# A Nanobody Against a DUF5615 Domain Protein

The surface covered by this nanobody comprised one face of a helix, a neighboring strand and nearby loops on the target, a DUF5615 domain-containing protein from Chloroflexota. All structures and outcomes described here were computed, and none was checked by experiment.

Target sequence: MKVRFLLDENMEVQVRAALLRREPSIDILRVGDPTAPPLRTPDPAILVYVEEHRRMLITRNRASMPQHIVEHFDGGRHHWGVMRVKKSGTMITLVETLLLIWAASSAEDWLDQFDWIPI

Starting nanobody: QVQLVESGGGLVQAGGSLRLSCAVSGRTDSIRSMGWFRQAPGKEREFVATIFKVWDFALYADSVKGRFTISRDTAKNMVFLQMNSLKIEDTALYYCAVGNSQSLRGVRRAEAYDYWGQGTQVTVSS

Backbone model:
Amino acid sequence: MKVRFLLDENMEVQVRAALLRREPSIDILRVGDPTAPPLRTPDPAILVYVEEHRRMLITRNRASMPQHIVEHFDGGRHHWGVMRVKKSGTMITLVETLLLIWAASSAEDWLDQFDWIPI
Amino acid sequence: QVQLVESGGGLVQAGGSLRLSCAVSGRTDSIRSMGWFRQAPGKEREFVATIFKVWDFALYADSVKGRFTISRDTAKNMVFLQMNSLKIEDTALYYCAVGNSQSLRGVRRAEAYDYWGQGTQVTVSS
């Protein structure tokens, strides 16, 4: 299955557009978009959404997210990857990384994974 | 290969404090978690605390929450356990452990950790 992305509301709005210019077939939403979680959705509800909708979460600064991931797993749930963007990265580097993830991996490769990107 | 060297164990009175240290060396770039487990005689090894490199997220066993603090020094590849308000029940062999797993699933279980120290004894007396 191809990776489907959800960008956190703290991600730059230009990331989605830049990625789609490179590869229009990529499925990518941002929190607040139609059919995505509304702005200000709490972390536990974001995790339920990405599990159900098979989306990798891309985020910068959700300090409480790791604790919510542990609680999510304690409840017997899963996610399709939660990736934190390195502070030192550029938008160009981020777009290249997301394109590589989409082109070179499957959604199943990221099940329950929690890491920095770029890797 | 990753090597772990623990220090800081010893004998201490109940209510006292100790600080355990673990120096981590070798191929450390793939390490995601650094933690402490303990084993009392006749008991199973139990989770104490871990710190996950992503967000420097710290997680504690309920039995030590509020009394113990895990921390790390990224420049020196060290992990520490500050143990305050020690109880007789804290008496155990304390192990440093590190893991490569990119997941928080099972992070309280020993199976999530790939490399282990030899242990350092903590003995709490009344």
């Amino acid at each position: 299955m191809k990776v489907r992305f959800l960008l956190d509301e703290n991600m730059e709005v230009q990331v989605r557009a830049a990625l789609l210019r490179r590869e229009p077939s990529i499925d990518i939403l941002r929190v607040g978009d139609p059919t995505a979680p509304p702005l200000r959705t709490p972390d536990p509800a974001i995790l339920v959404y990405v599990e159900e909708h098979r989306r990798m979460l891309i985020t910068r600064n959700r300090a409480s997210m790791p604790q919510h991931i542990v609680e999510h797993f304690d409840g017997g749930r899963h996610h399709w990857g939660v990736m934190r963007v390195k502070k030192s990265g550029t938008m160009i580097t981020l777009v290249e990384t997301l394109l590589l993830i989409w082109a070179a991996s499957s959604a199943e490769d990221w099940l329950d994974q929690f890491d920095w990107i770029p890797i | 290969q990753v090597q772990l060297v623990e220090s800081g164990g010893g004998l201490v009175q109940a209510g006292g404090s100790l600080r355990l240290s673990c120096a981590v060396s070798g191929r450390t770039d793939s390490i995601r978690s650094m933690g402490w487990f303990r084993q009392a005689p006749g008991k199973e090894r139990e989770f104490v605390a871990t710190i996950f490199k992503v967000w420097d997220f710290a997680l504690y066993a309920d039995s030590v929450k509020g009394r113990f603090t895990i921390s790390r020094d990224t420049a020196k590849n060290m992990v520490f356990l500050q143990m305050n308000s020690l109880k007789i029940e804290d008496t155990a062999l304390y192990y440093c452990a590190v893991g490569n797993s990119q997941s928080l699933r099972g992070v309280r279980r020993a199976e999530a950790y790939d490399y282990w120290g030899q242990g350092t004894q903590v003995t709490v007396s009344s």

Residues are numbered sequentially along each chain, without an antibody numbering scheme. At the start, the binder's CDR2 and CDR3 loops both reached the target's helix, around Val70, and its strand, around Phe114, while Arg32 in CDR1 paired with target Asp115. Each round altered the current lead, meaning the best design so far, and was judged against it.

## CDR3 between strand and helix

Round 1 changed binder Gln102 to Arg. The glutamine had hydrogen-bonded to target Asp115 and, backbone to backbone, to Phe114. The variant was predicted to bind more avidly than the starting design, and it became the current lead. Arginine kept the backbone bond, packed against Asp115 and Ile119, and formed a salt bridge with Asp115. Pairing opposite charges probably helped, although binder Arg105 lost a hydrogen bond to target His78.

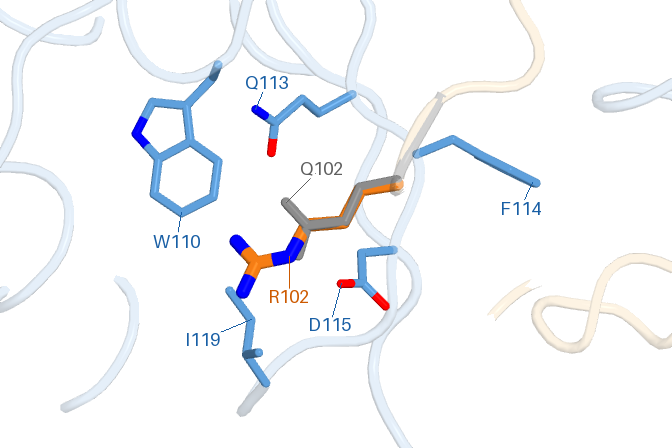
Gln102 to Arg near target Phe114, Asp115 and Ile119, with the old side chain in gray, the new one in orange and target residues in blue. Throughout, dashed lines are the polar contacts of just the one model drawn; the text follows the consensus of the predictions, so the two can differ.

Round 2 changed binder Arg102 to Tyr, at the position just paired with target Asp115. Predicted binding came out far weaker than for the current lead. No reliable pose emerged, but a rigid ring may fit poorly where the flexible glutamine and arginine had both reached the aspartate.

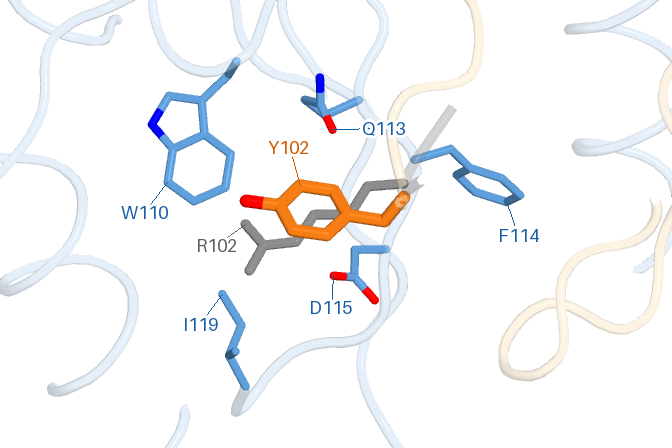
Arg102 to Tyr near target Gln113, Phe114 and Asp115.

Round 3 changed binder Leu104 to Ser. The leucine had nestled among target Pro66, Ile69, Val70, Phe73 and Phe114. Modelling suggested that this severely hindered recognition. Serine still touched the two phenylalanines and gained hydrogen bonds to the backbone of Asp112, while binder Ser103 lost its own. A small polar group apparently could not make up for the leucine's hydrophobic packing.

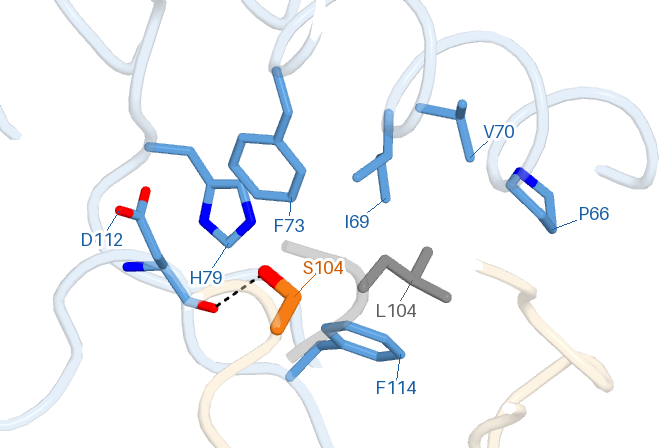
Leu104 to Ser among target Pro66, Ile69, Val70, Phe73 and Phe114.

Round 4 changed binder Ser103 to Pro. The serine had hydrogen-bonded to the backbone of target Asp112. The computed effect on binding was strongly unfavorable, and the complex could not be modelled with confidence. Proline has no hydrogen bond donor and restricts the backbone, either of which might have unsettled the loop.

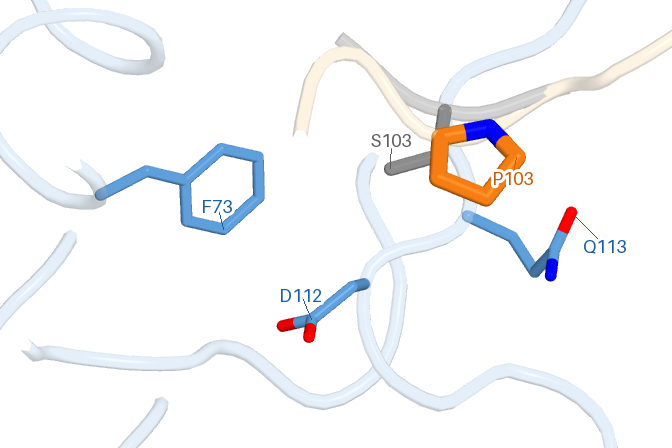
Ser103 to Pro near target Phe73, Asp112 and Gln113.

Round 5 changed binder Leu104 to Asn, within the same hydrophobic pocket between helix and strand. The replacement was expected to lower affinity sharply. Asparagine reached only target Phe73 and Phe114. Since it is close to leucine in size, its polarity was the likelier problem.

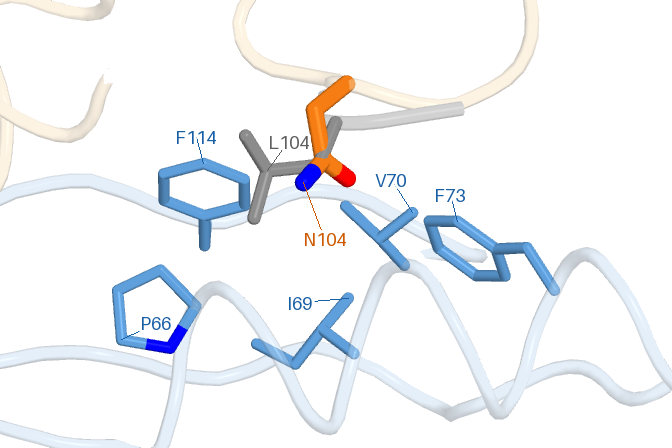
Leu104 to Asn among target Pro66, Ile69, Val70, Phe73 and Phe114.

Round 6 changed binder Arg105 to Trp. The arginine had rested against target Phe73, hydrogen-bonded to the backbone of Arg77 and formed a salt bridge with Asp112. The variant was predicted to bind far less avidly than the current lead. Its placement was uncertain, but a bulky, uncharged indole would presumably have forfeited the salt bridge.

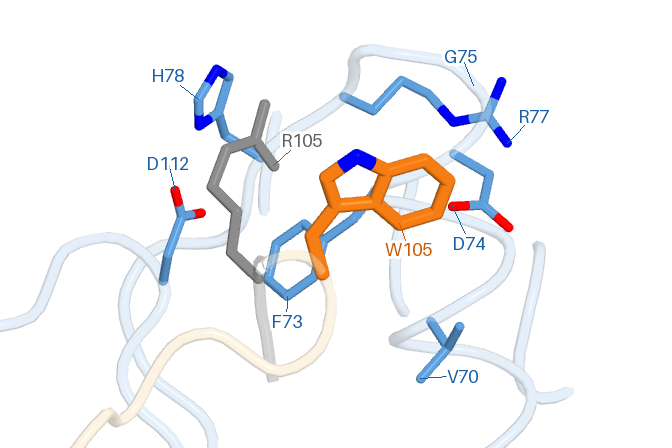
Arg105 to Trp, with the variant laid onto the earlier design's pose, near target Phe73, Arg77 and Asp112.

## The helix face and the interface rim

Round 7 changed binder Phe57 to Trp in CDR2. The phenylalanine had lain across target Pro66, Gln67 and Val70. Modelled binding came out about equal to that of the current lead, which was retained. Tryptophan covered the same three residues, suggesting that a larger ring fitted but added little. Elsewhere, binder Leu59 lost touch with Val70, and binder Arg105 regained its bond to His78.

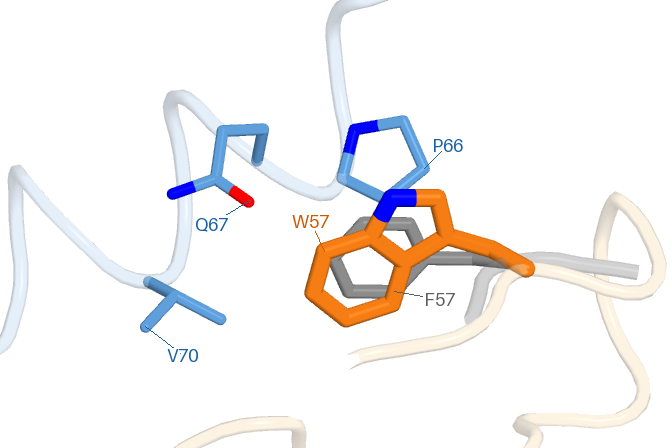
Phe57 to Trp beside target Pro66, Gln67 and Val70.

Round 8 changed binder Leu104 to Thr, again in the pocket lined by the helix and target Phe114. The model suggested greatly impaired recognition. Threonine touched only Phe114, and binder Phe52 lost contact with that residue. Like serine and asparagine, it seemed too polar, and perhaps too short, for the pocket.

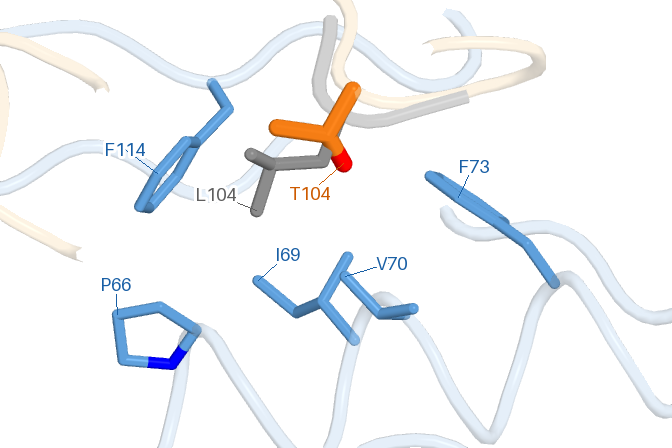
Leu104 to Thr among target Pro66, Ile69, Val70, Phe73 and Phe114.

Round 9 changed binder Lys53 to Val. The lysine had only grazed target Trp116. The predicted effect on binding was favorable, and the variant became the current lead. Valine made equally little contact, and binder Trp55 lost its packing against target Thr59, so the contacts did not explain the gain.

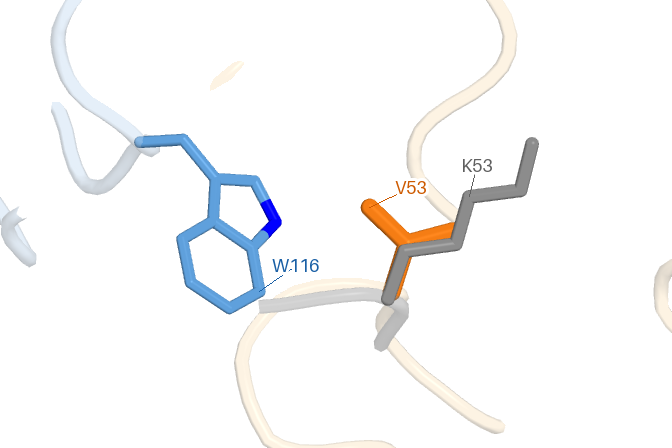
Lys53 to Val near target Trp116.

Round 10 changed binder Asn100 to Tyr, at a CDR3 position with no persistent target contact. This was expected to leave affinity essentially intact, and it was not carried forward. Tyrosine found no partner either, probably because the position lay too far from the target.

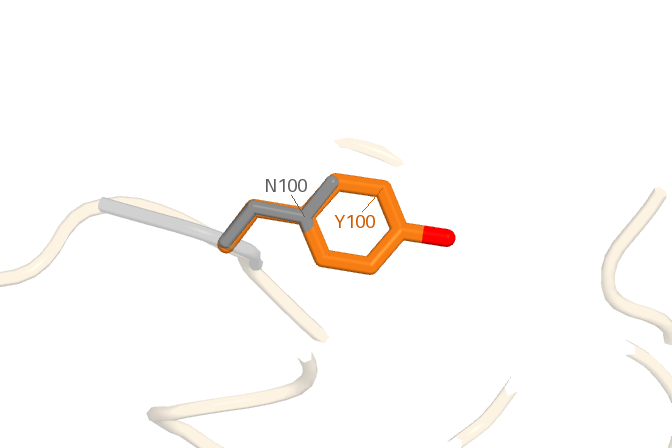
Asn100 to Tyr, with no target residue close enough to be drawn.

## Around target Phe114

Round 11 combined binder Phe57 to Met, Ser103 to Asn and Leu104 to Tyr. The old residues had respectively covered the helix face, bonded to the backbone of target Asp112 and filled the hydrophobic pocket. The variant was predicted to bind far less avidly than the current lead. Met57 kept only Pro66, Asn103 touched Asp112 without the hydrogen bond, and Tyr104 kept only Phe114. With contacts eroded at all three sites, no single replacement could be blamed.

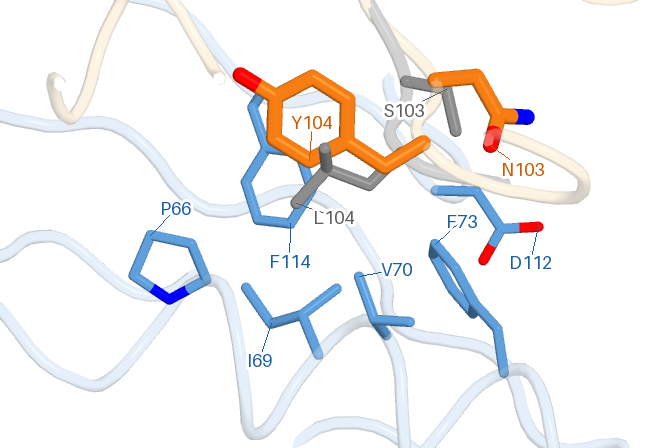
Leu104 to Tyr and Ser103 to Asn near target Val70, Phe73, Asp112 and Phe114.

Round 12 changed binder Phe52 to Gly, removing a ring that had packed against target Phe114. Predicted binding came out weaker than for the current lead. Glycine made no lasting contact. Binder Trp55 also traded target Asn61, Arg62 and Ala63 for Thr59, and binder Val54 gained a backbone hydrogen bond to Arg84. The ring may therefore have both covered Phe114 and helped to position CDR2.

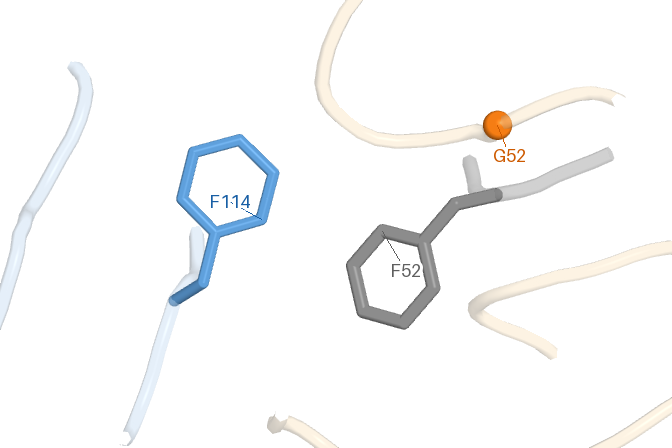
Phe52 to Gly beside target Phe114.

Round 13 combined binder Arg32 to Lys, Phe52 to Val and Trp55 to Met. Arg32 had formed a salt bridge with target Asp115, Phe52 had touched Phe114, and Trp55 had spanned Asn61, Arg62, Ala63, Pro66, Arg84 and Phe114. Modelling suggested a severe loss of recognition and gave no dependable pose. Removing two aromatic side chains from around Phe114 was a plausible cause, but the three effects could not be separated.

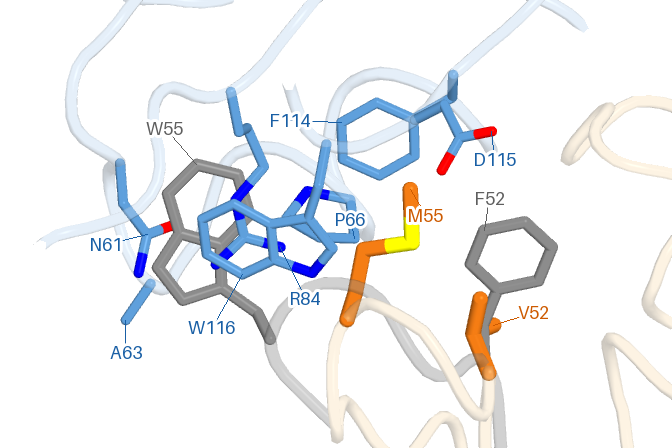
Trp55 to Met and Phe52 to Val near target Pro66, Arg84 and Phe114.

Round 14 combined binder Phe52 to Tyr, Val107 to Ile and Arg109 to Ser. Of the old residues, only Phe52 had steadily touched the target, at Phe114. The computed effect on binding was favorable, and all three replacements entered the current lead. Tyr52 kept the packing and added a hydrogen bond to the backbone of Phe114, while Ile107 and Ser109 made no steady contact. The new bond was a plausible contributor, but no variant isolated it.

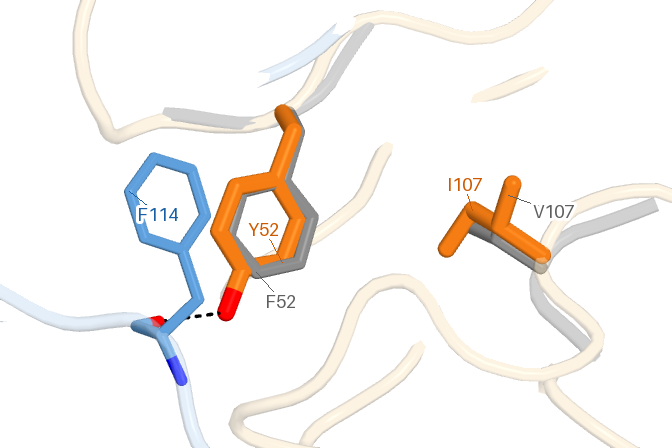
Phe52 to Tyr and Val107 to Ile, with target Phe114.

## CDR2 on the helix

Round 15 changed binder Phe57 to Asn, where the ring had covered target Pro66, Gln67 and Val70. This was expected to lower affinity greatly. Asparagine touched only Pro66, and binder Val54 lost contact with Phe114. New hydrogen bonds from binder Val54 and Trp55 apparently could not offset the lost nonpolar cover.

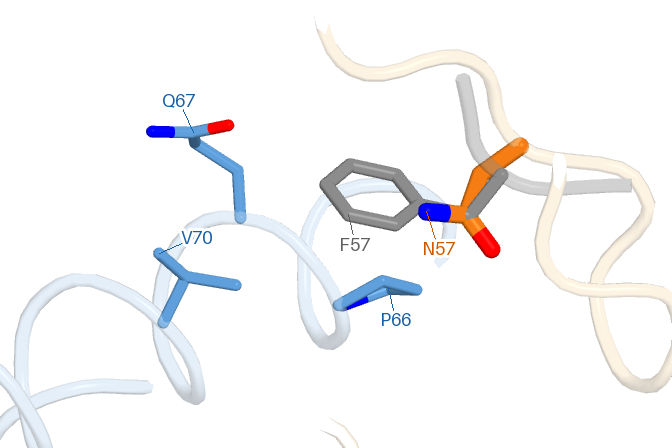
Phe57 to Asn beside target Pro66, Gln67 and Val70.

Round 16 changed binder Phe57 to Tyr over the same three helix residues. The variant was predicted to bind about as well as the current lead, which stayed in place. Tyrosine preserved all three contacts, although binder Leu59 lost Val70, as it had with tryptophan. The ring seemed to matter more than the added hydroxyl.

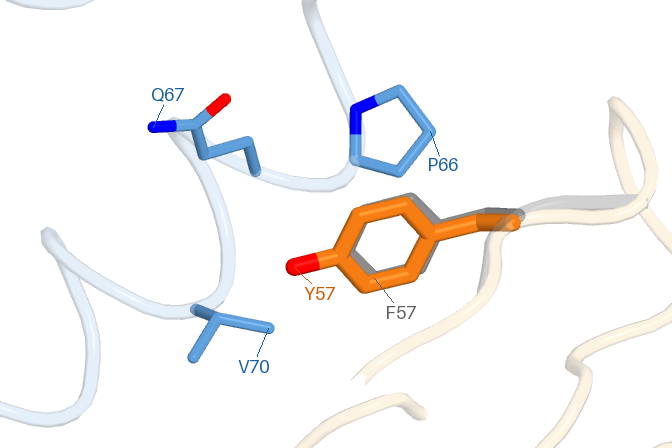
Phe57 to Tyr beside target Pro66, Gln67 and Val70.

Round 17 changed binder Phe57 to Leu on that same helix face. Modelled binding came out weaker than for the current lead. Leucine retained target Pro66 and Gln67 but missed Val70. Hydrophobic character alone thus appeared insufficient without the reach of an aromatic ring.

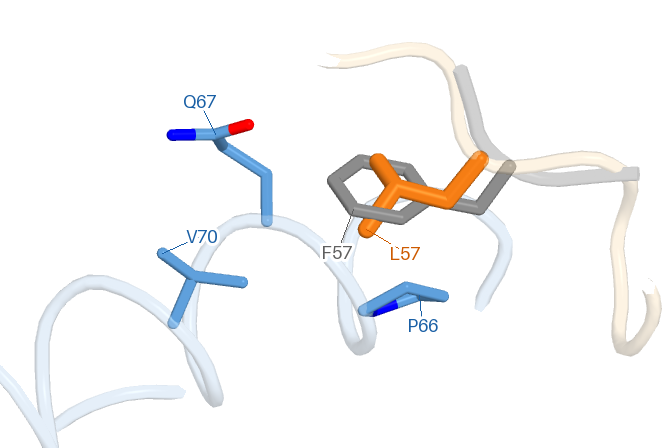
Phe57 to Leu beside target Pro66, Gln67 and Val70.

## What the target asks of a binder

The best design came from round 14 and carried Phe52 to Tyr, Lys53 to Val, Gln102 to Arg, Val107 to Ile and Arg109 to Ser. It was predicted to bind far better than the starting nanobody, with a confidently modelled interface.

Final nanobody: QVQLVESGGGLVQAGGSLRLSCAVSGRTDSIRSMGWFRQAPGKEREFVATIYVVWDFALYADSVKGRFTISRDTAKNMVFLQMNSLKIEDTALYYCAVGNSRSLRGIRSAEAYDYWGQGTQVTVSS

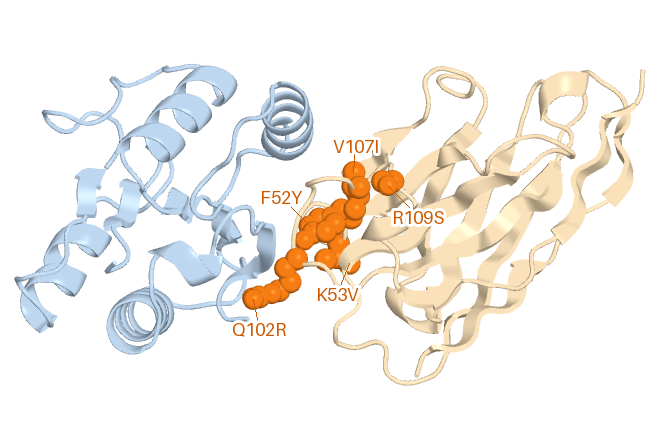
The whole final complex, with the target in pale blue, the binder in pale orange and side chains that differ from the start as orange spheres.

The predictions favored a hydrophobic center, with binder Leu104 in the pocket between the helix and target Phe114. They also favored an aromatic ring at binder position 57 reaching Val70, and another at position 52 against Phe114, where tyrosine could bond to the backbone. Binder Trp55 made broad contacts nearby, though it was never replaced alone. Valine was preferred to lysine at position 53, for unclear reasons.

Around this center, the models placed binder arginines against acidic target residues: Arg32 with Asp115, Arg105 with Asp112 and the untested Arg108 with Asp74. Binder Ser103 bonded to the backbone of Asp112. Arginine was also favored at position 102, although in the final model it packed against Asp115 and hydrogen-bonded to Gln113 and the backbone of Phe114, without its earlier salt bridge.

In the binder, the predictions argued against polar residues at 104, proline at 103, tyrosine at 102, tryptophan at 105, and loss of the ring at 52 or 57.